# Lecture Notes: Editing a Nanobody Against D-alanyl Carrier Protein

The target is D-alanyl carrier protein from *Heyndrickxia ginsengihumi*.

Target sequence: MEKQEVFNMLAEVCQDDVVVNEPDIDLFEHNLLDSFGIITLLVEIEGRFGISIPITEFTREEWNTPNQIARKLAERE

Starting nanobody (the binder), also numbered sequentially from its first residue: QVQLAESGGGLVQAGGSLRLSCAASGRINSLRLAGWFRQAPGKERDFVAGITFVGDKTYYADSVKGRFTITRDNYKNTLYLQMDSLKPEDTAVYYCKGLGPRGRGRYGRHVWGQGTLVTVSS

Modelled complex:
Amino acid sequence: MEKQEVFNMLAEVCQDDVVVNEPDIDLFEHNLLDSFGIITLLVEIEGRFGISIPITEFTREEWNTPNQIARKLAERE
Amino acid sequence: QVQLAESGGGLVQAGGSLRLSCAASGRINSLRLAGWFRQAPGKERDFVAGITFVGDKTYYADSVKGRFTITRDNYKNTLYLQMDSLKPEDTAVYYCKGLGPRGRGRYGRHVWGQGTLVTVSS
Repeated sequence: MEKQEVFNMLAEVCQDDVVVNEPDIDLFEHNLLDSFGIITLLVEIEGRFGISIPITEFTREEWNTPNQIARKLAERE
Repeated sequence: QVQLAESGGGLVQAGGSLRLSCAASGRINSLRLAGWFRQAPGKERDFVAGITFVGDKTYYADSVKGRFTITRDNYKNTLYLQMDSLKPEDTAVYYCKGLGPRGRGRYGRHVWGQGTLVTVSS
């Protein structure tokens, strides 16, 4: 998967293009991603990329920016 | 296009129970994810419970775990929230939310209901 596809998915989930334009923005501190948003994201990741991530692996410390999310997804290809 | 409408709110004493319903105008199983939120006076809208439509995985806010149960009924085209052991702190307007199928639309199709008021008296 390409980084831009991940950013476009995040823009849909967060309903804000800022995640494409500022890929180091903290999604939780800026209220771009909440608990329902996390569930939405995991569902979208599985549907788009075929990657299943248990919610217990999704930590706010390691998954808090668009760049970090893209890196984590790339590790699981 | 799915539209959502909540019902079942009302006044209940602490320790009591209520069951909220969220009726869908389209096929509810066309959603990939649905859930309940609540907004207490002067507060932000908070997540309460969610359910995935593949696998029926359920998720709950810590404040409601063990007391609230989210379910769905495809025949009645309805999402439910069973609320037991209610506390005054559960007083809020409760909203149903759905995530529609991925389509050609940008940003997906997030759908909100109008809300139903739950008041828990002490």

The structures and the effects on binding described here are all computed, taken from a structure prediction model and its scoring of the interface; none of them is measured.

## G108L

The first template is the starting design, and the edit falls in CDR3 of the binder. So here's the deal with the G108L variant: it is predicted to bind the target better. Gly108 has no lasting contact with the target. Leu108 lies against target residues Glu12, Val13 and Glu44, and its backbone pairs with the backbone of Glu12. There is a cost nearby, as binder Arg102 loses its salt bridge with Glu44 and binder Tyr107 loses its packing against Glu12. A likely reason for the net gain is that leucine offers a nonpolar surface that glycine lacks. G108L joins the template.

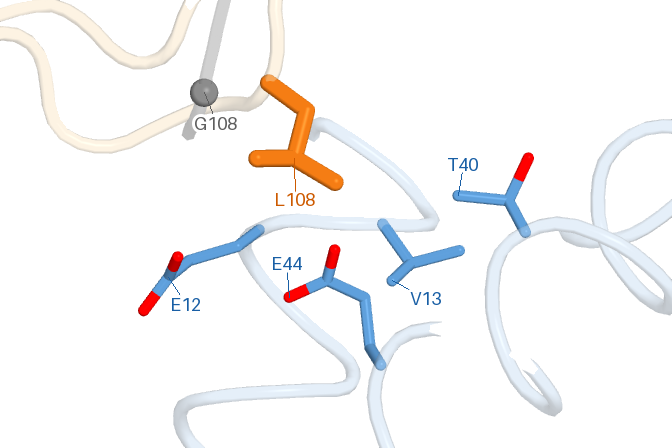
Close-up of G108L, with the old side chain in gray, the new one in orange and target residues Glu12, Val13, Thr40 and Glu44 in blue. These views use one predicted model apiece and draw its polar contacts as dashes; only those that persist from model to model count as bonds in the text.

## G35K + Y59S

This variant changes two binder residues, Gly35 in CDR1 and Tyr59 in CDR2. Assuming the binder acquires G35K + Y59S, the complex with the target is expected to be far less stable. In the template, Gly35 only grazes target Phe36, while Tyr59 rests against target Ile39 and Ile55. With both edits in place, the model no longer settles on a reliable placement of the binder, so there are no new contacts to interpret. A long, charged lysine may fit poorly where glycine sat beside an aromatic residue, but the variant cannot say which edit does the harm. The template stays as it was.

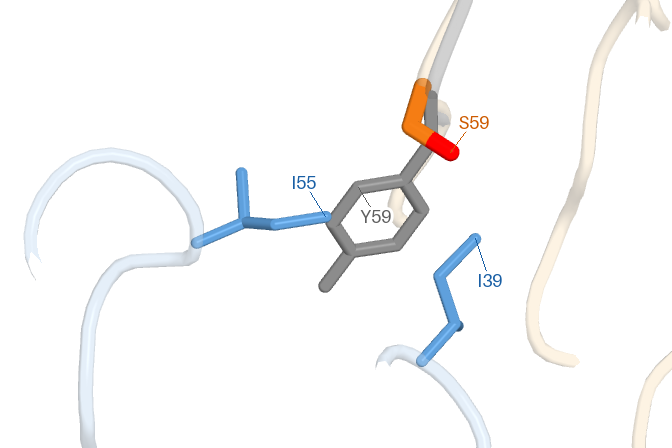
Close-up of Y59S, with the variant laid onto the earlier design's pose, beside target residues Ile39 and Ile55.

## H110Y

Position 110 is in CDR3 of the binder. Applied to this binder, H110Y is predicted to be strongly beneficial for binding the target. His110 sits against target Gln15 and nothing else. Tyr110 keeps that contact, adds Phe36 and Thr40, and its side chain hydrogen-bonds to the backbone of Val13. Elsewhere, binder Arg102 regains its salt bridge with target Glu44, while binder Lys57 loses one with target Glu46. Tyrosine probably suits this spot because it combines a broad aromatic ring with a polar hydroxyl group. H110Y joins the template.

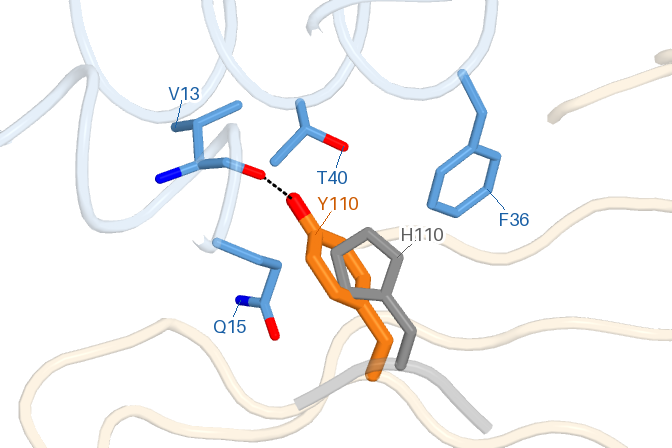
Close-up of H110Y, shown with target residues Val13, Gln15, Phe36 and Thr40.

## L33W

Leu33 is a CDR1 residue of the binder that lies against target Phe36, Ile39 and Thr40. So here's the deal with the L33W variant: it is predicted to bind the target far worse. The new contacts do not show this at first glance. Trp33 keeps all three neighbors, adds Val43 and hydrogen-bonds to Thr40. Lys57 also recovers its salt bridge with target Glu46, and the backbone of binder Arg45 gains a hydrogen bond to target Ser35. The losses are in the surrounding packing: binder Phe47 leaves Ser35 and Phe36 for Ile55, and binder Tyr59 leaves Ile39. Tryptophan may simply be too large here, pushing its neighbors out of place. The edit is dropped.

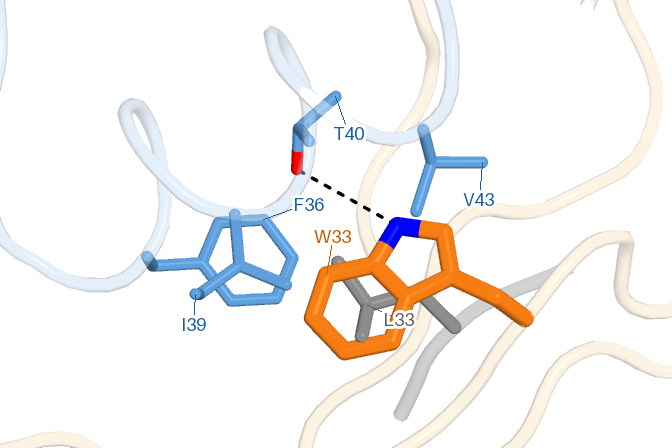
Close-up of L33W, shown with target residues Phe36, Ile39, Thr40 and Val43.

## L108E

This edit returns to position 108, where the template now has leucine. Assuming the binder acquires L108E, the complex with the target is expected to be less stable. Glu108 keeps the backbone hydrogen bonds to target Glu12 and Gln15, and it still rests against Glu12 and Val13. It even forms a salt bridge with target Arg48. However, it also places a negative charge close to target Glu12 and Glu44, which are negative themselves. That repulsion, together with the loss of a nonpolar side chain, plausibly outweighs the new salt bridge. Leu108 stays in the template.

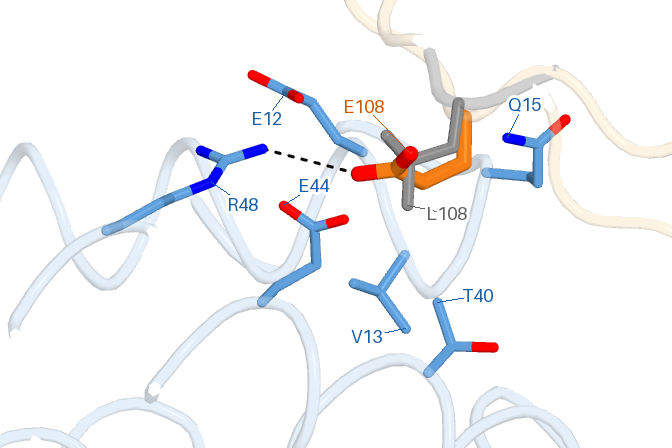
Close-up of L108E, shown with target residues Glu12, Val13, Gln15, Thr40, Glu44 and Arg48.

## L33V + G55K

One edit trims the CDR1 side chain at 33, and the other puts a charged residue at 55 in CDR2. Applied to this binder, L33V + G55K is predicted to be beneficial for binding the target. Val33 keeps its contact with target Phe36 and reaches Val43, but gives up Ile39 and Thr40. Gly55 has no lasting contact, whereas Lys55 forms a salt bridge with target Glu46. Binder Thr52 also comes to rest against Val43. The attraction between lysine and glutamate is a reasonable source of the gain, but the edits arrive together, so neither can claim it alone. Both join the template.

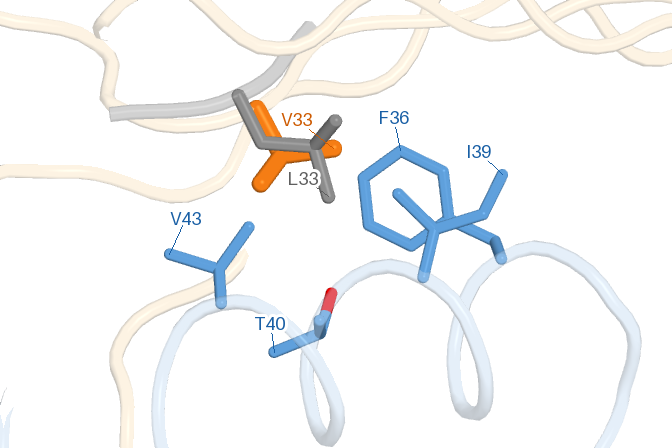
Close-up of L33V, shown with target residues Phe36, Ile39, Thr40 and Val43.

## Y110W

Here one aromatic residue replaces another at CDR3 position 110. So here's the deal with the Y110W variant: it is predicted to bind the target far worse. Trp110 still lies against target Gln15, Phe36 and Thr40, just as Tyr110 does. What disappears is the side-chain hydrogen bond to the backbone of Val13. Since the packing partners are unchanged, the missing hydrogen bond is the likeliest explanation, though tryptophan's extra bulk may contribute. Tyr110 stays.

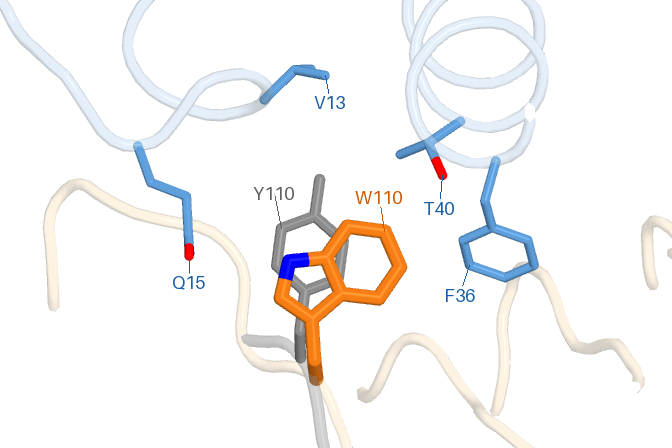
Close-up of Y110W, shown with target residues Val13, Gln15, Phe36 and Thr40.

## R102I

In the template, Arg102 in CDR3 forms salt bridges with target Glu12 and Glu44, although it also sits near the like-charged target Arg48. Assuming the binder acquires R102I, the complex with the target is expected to be far less stable. Ile102 makes no lasting contact with the target. The damage also spreads along the loop: binder Arg106 loses its salt bridge with target Asp17, and binder Tyr107 loses its packing against Ala11 and Gln15. The probable reason is that isoleucine has no positive charge to offer this acidic part of the target. Arg102 stays.

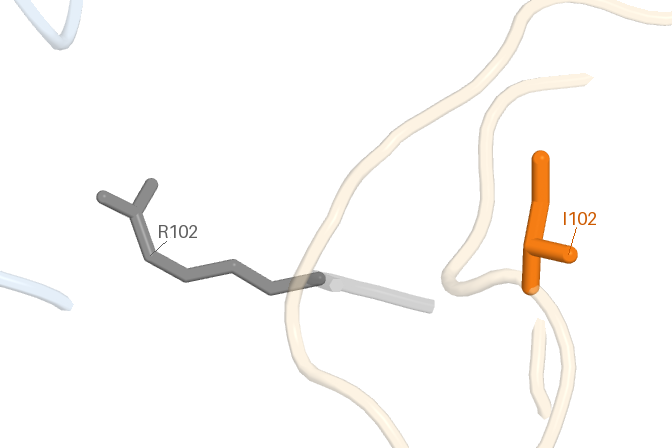
Close-up of R102I, with the old binder laid onto the new pose and no target residue close enough to be drawn.

## Y110S

Position 110 now receives a small polar residue. Applied to this binder, Y110S is predicted to be severely detrimental to binding the target. Ser110 keeps no lasting contact, so the hydrogen bond to the backbone of Val13 and the packing against Gln15, Phe36 and Thr40 all go. Binder Val33 gains contact with Thr40, and Arg102 moves against Glu12 but gives up its salt bridge with Glu44. Binder Arg32 ends up near the like-charged target Arg48. Serine is probably too short to replace what tyrosine does here. The template is unchanged.

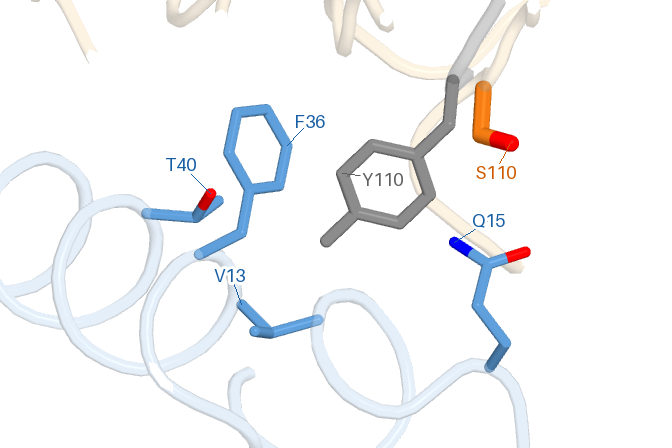
Close-up of Y110S, shown with target residues Val13, Gln15, Phe36 and Thr40.

## R102S + Y107R

Both edits are in CDR3. So here's the deal with the R102S + Y107R variant: it is predicted to bind the target far worse. Arg102 brings its salt bridges with target Glu12 and Glu44, and Tyr107 rests against Ala11, Gln15 and Asp17 while hydrogen-bonding to Asp17. Afterwards Ser102 has no lasting contact and Arg107 only skims Glu12. Arg106 loses its salt bridge with Asp17, and Leu108 loses both its packing against Glu12 and its backbone-to-backbone pairing there, keeping a different backbone hydrogen bond to that residue. Removing a positive charge and an aromatic ring together may well explain the drop, but the two effects cannot be separated. Neither edit is kept.

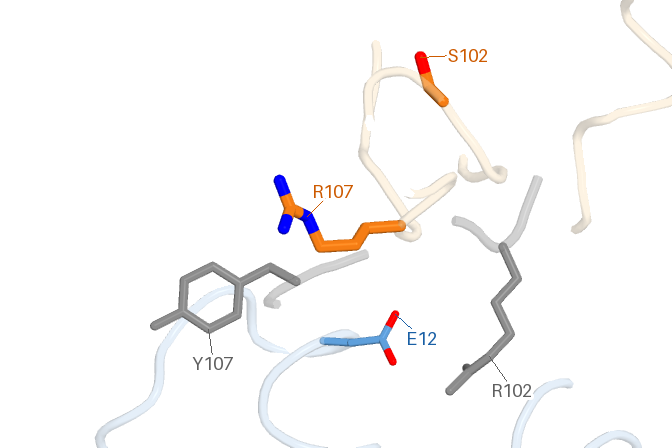
Close-up of R102S and Y107R, with the old binder laid onto the new pose, beside target residue Glu12.

## L99A

Leu99, in CDR3 of the binder, lies against target Thr40. Assuming the binder acquires L99A, the complex with the target is expected to be more stable. Ala99 touches Phe36 instead, and binder Val33 now reaches Ile39 and Thr40 as well. Tyr107 gains contact with Asp16. In exchange, Arg102 loses its salt bridge with Glu44, along with its closeness to Arg48, and Tyr110 leaves Phe36. One plausible reading is that the smaller alanine makes room for Val33 to settle in more fully. L99A joins the template.

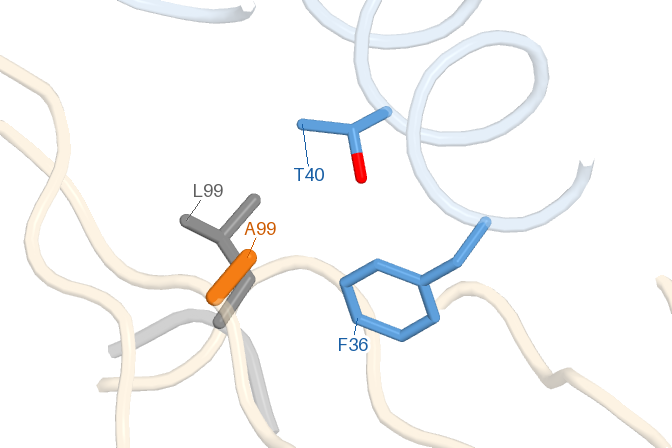
Close-up of L99A, shown with target residues Phe36 and Thr40.

## Y107W + Y110S

This pair alters two CDR3 tyrosines. Applied to this binder, Y107W + Y110S is predicted to be severely detrimental to binding the target. Trp107 still rests against target Ala11, Glu12, Gln15 and Asp16, but loses Asp17, both as a packing partner and as a hydrogen-bond partner. Ser110 only brushes Gln15 and no longer bonds to the backbone of Val13. Y110S alone does similar harm in an earlier template, so it is a likely contributor, while the share due to Y107W remains unknown. Both tyrosines stay.

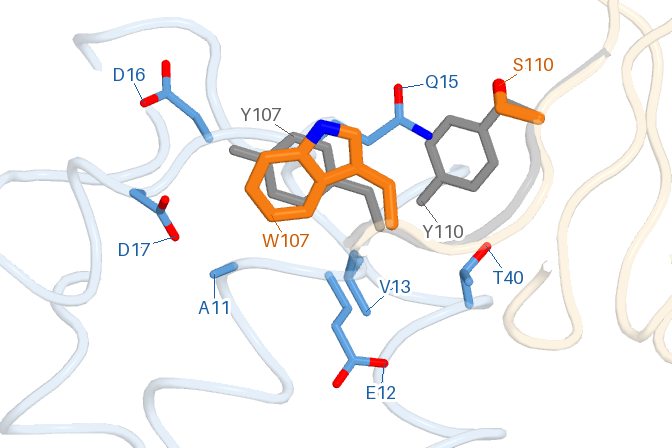
Close-up of Y107W and Y110S, shown with target residues Ala11, Glu12, Val13, Gln15, Asp16, Asp17 and Thr40.

## Y59I

Tyr59 in CDR2 rests against target Ile39 and Ile55. So here's the deal with the Y59I variant: it is predicted to bind the target about the same. Ile59 meets the same two isoleucines, while binder Phe47 loses its contact with Ile39. One nonpolar surface probably stands in for another. The template keeps Tyr59.

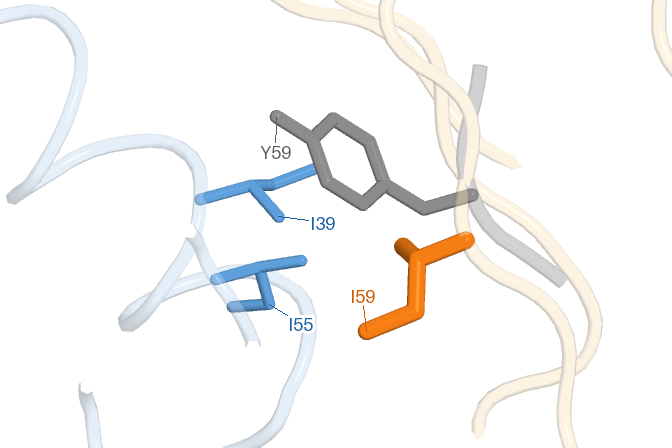
Close-up of Y59I, shown with target residues Ile39 and Ile55.

## Y59K

The same position now receives a charged side chain. Assuming the binder acquires Y59K, the complex with the target is expected to be about as stable as before. Lys59 lies along Ile39 and Ile55 and adds Ser35, while Phe47 again loses Ile39. Lysine's long hydrocarbon portion may be enough to preserve the packing. Tyr59 stays.

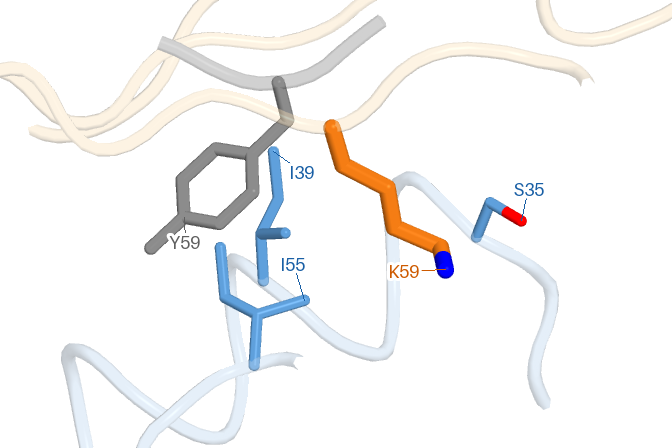
Close-up of Y59K, shown with target residues Ser35, Ile39 and Ile55.

## Y59M

Methionine is flexible and nonpolar. Applied to this binder, Y59M is predicted to be roughly neutral for binding the target. Met59 keeps both isoleucines and also touches Ser35, yet the extra contact brings no clear gain. This spot may have little more to give. Tyr59 stays.

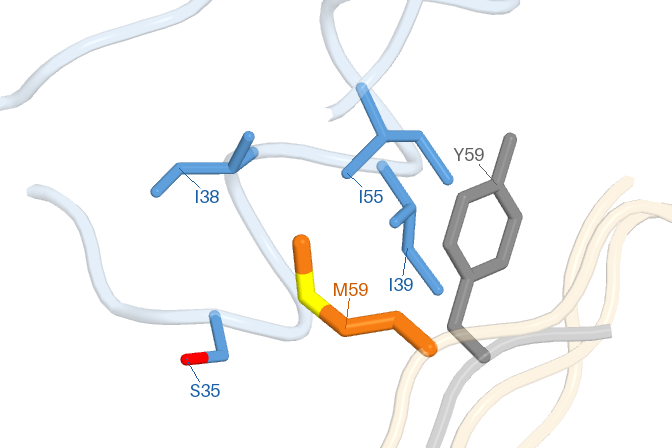
Close-up of Y59M, shown with target residues Ser35, Ile38, Ile39 and Ile55.

## Y59G

Glycine removes the side chain altogether. So here's the deal with the Y59G variant: it is predicted to bind the target about the same. Gly59 just grazes Ile39, and the contact with Ile55 is gone. The likely inference is that the side chain at 59 contributes little to the predicted binding, even though it touches the target. The template is unchanged.

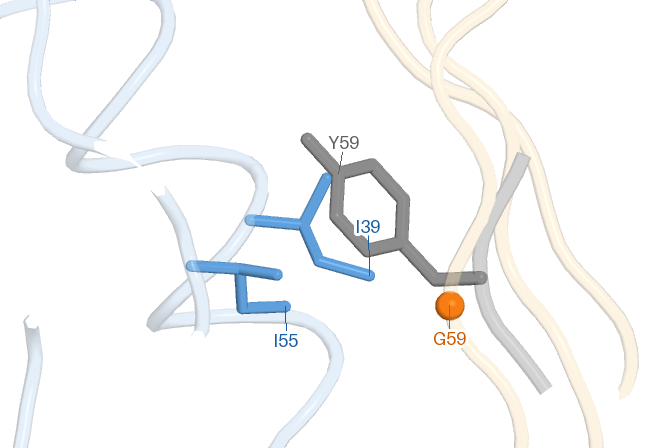
Close-up of Y59G, shown with target residues Ile39 and Ile55.

## R102K

This edit swaps one positive residue for another in CDR3. Assuming the binder acquires R102K, the complex with the target is expected to be about as stable as before. In the current template Arg102 makes only slight contact with target Glu12, whereas Lys102 rests against it and forms a salt bridge. The added contact does not translate into a clear gain. Both side chains carry a positive charge, which may be what matters most here. Arg102 stays.

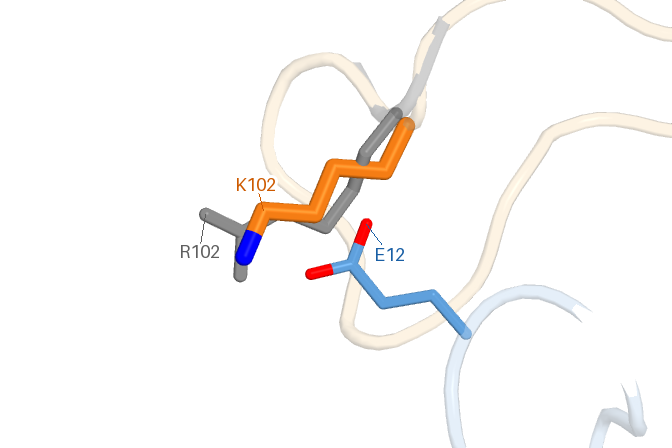
Close-up of R102K, shown with target residue Glu12.

## V33E

Val33 sits against target Phe36, Ile39, Thr40 and Val43. Applied to this binder, V33E is predicted to be severely detrimental to binding the target. Glu33 hydrogen-bonds to Thr40 and keeps Phe36 and Thr40 as neighbors, but loses Ile39 and Val43. A negative charge is probably a poor match for this largely nonpolar patch, and one hydrogen bond does not make up for it. Val33 stays.

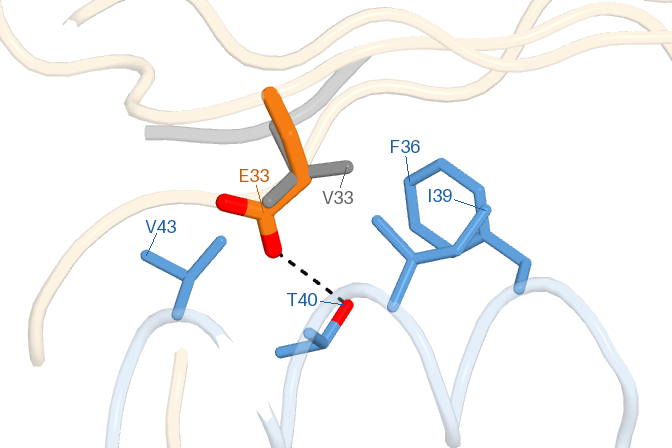
Close-up of V33E, shown with target residues Phe36, Ile39, Thr40 and Val43.

## R106Q

Arg106 in CDR3 forms a salt bridge with target Asp17. So here's the deal with the R106Q variant: it is predicted to bind the target about the same. Gln106 is uncharged, so the salt bridge goes, leaving only a light touch on Glu12. That salt bridge therefore seems to add little to the prediction. The template keeps Arg106.

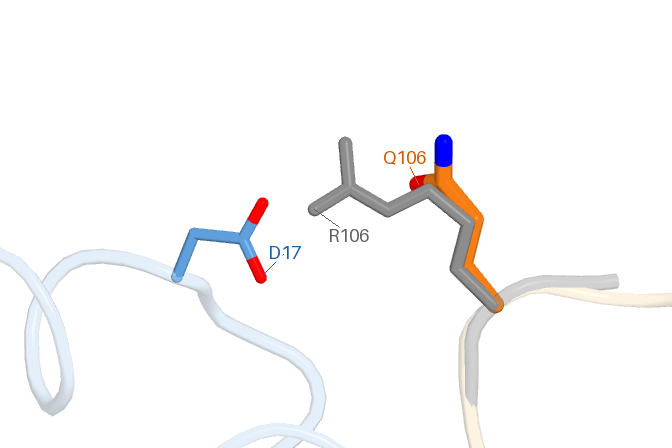
Close-up of R106Q, shown with target residue Asp17.

## The Final Design

The best design overall is the template set by L99A. It combines G108L, H110Y, L33V, G55K and L99A, is predicted to bind far better than the starting nanobody, and has a confidently predicted interface.

Final sequence: QVQLAESGGGLVQAGGSLRLSCAASGRINSLRVAGWFRQAPGKERDFVAGITFVKDKTYYADSVKGRFTITRDNYKNTLYLQMDSLKPEDTAVYYCKGAGPRGRGRYLRYVWGQGTLVTVSS

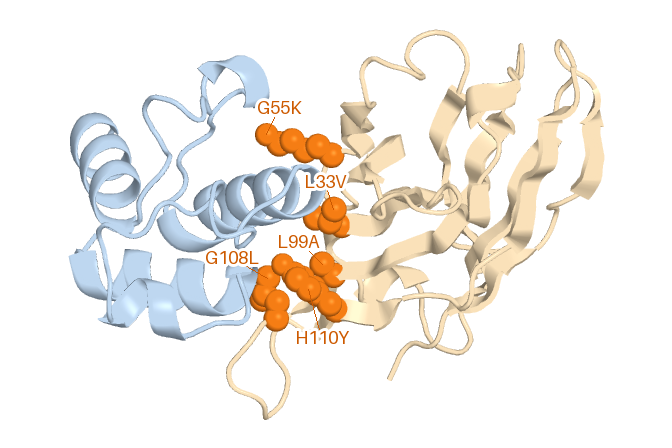
The whole final complex, with the target in pale blue, the binder in pale orange and the side chains that differ from the start as orange spheres.

## What This Target Wants from a Binder

The predictions favor a modest nonpolar side chain at binder position 33, facing target Phe36, Ile39, Thr40 and Val43. Tryptophan and glutamate both fare far worse there. Valine's advantage over leucine is unproven, because it arrives together with G55K. Alanine is favored over leucine at neighboring position 99.

In CDR3, tyrosine is the clear preference at 110, where it combines packing with a hydrogen bond to the backbone of target Val13. Histidine, tryptophan and serine all do worse. Leucine is favored at 108, ahead of glycine and of glutamate, which sits too near the target's own acids.

Target Glu12, Glu44 and Glu46 make positive charge welcome nearby. At 102, arginine and lysine perform alike, while isoleucine is far worse. Serine also fails there, but only alongside Y107R. Lysine at 55 is promising opposite Glu46, with the same doubt about its partner edit. Tyr107 looks worth keeping, though it is never tested alone.

Not every contact matters equally. Position 59 tolerates isoleucine, lysine, methionine and even glycine, and position 106 tolerates glutamine. Lysine at 35 is best avoided, with some doubt, since it is tried only together with Y59S. The broader lesson is to match shape and charge to each spot rather than simply add contacts.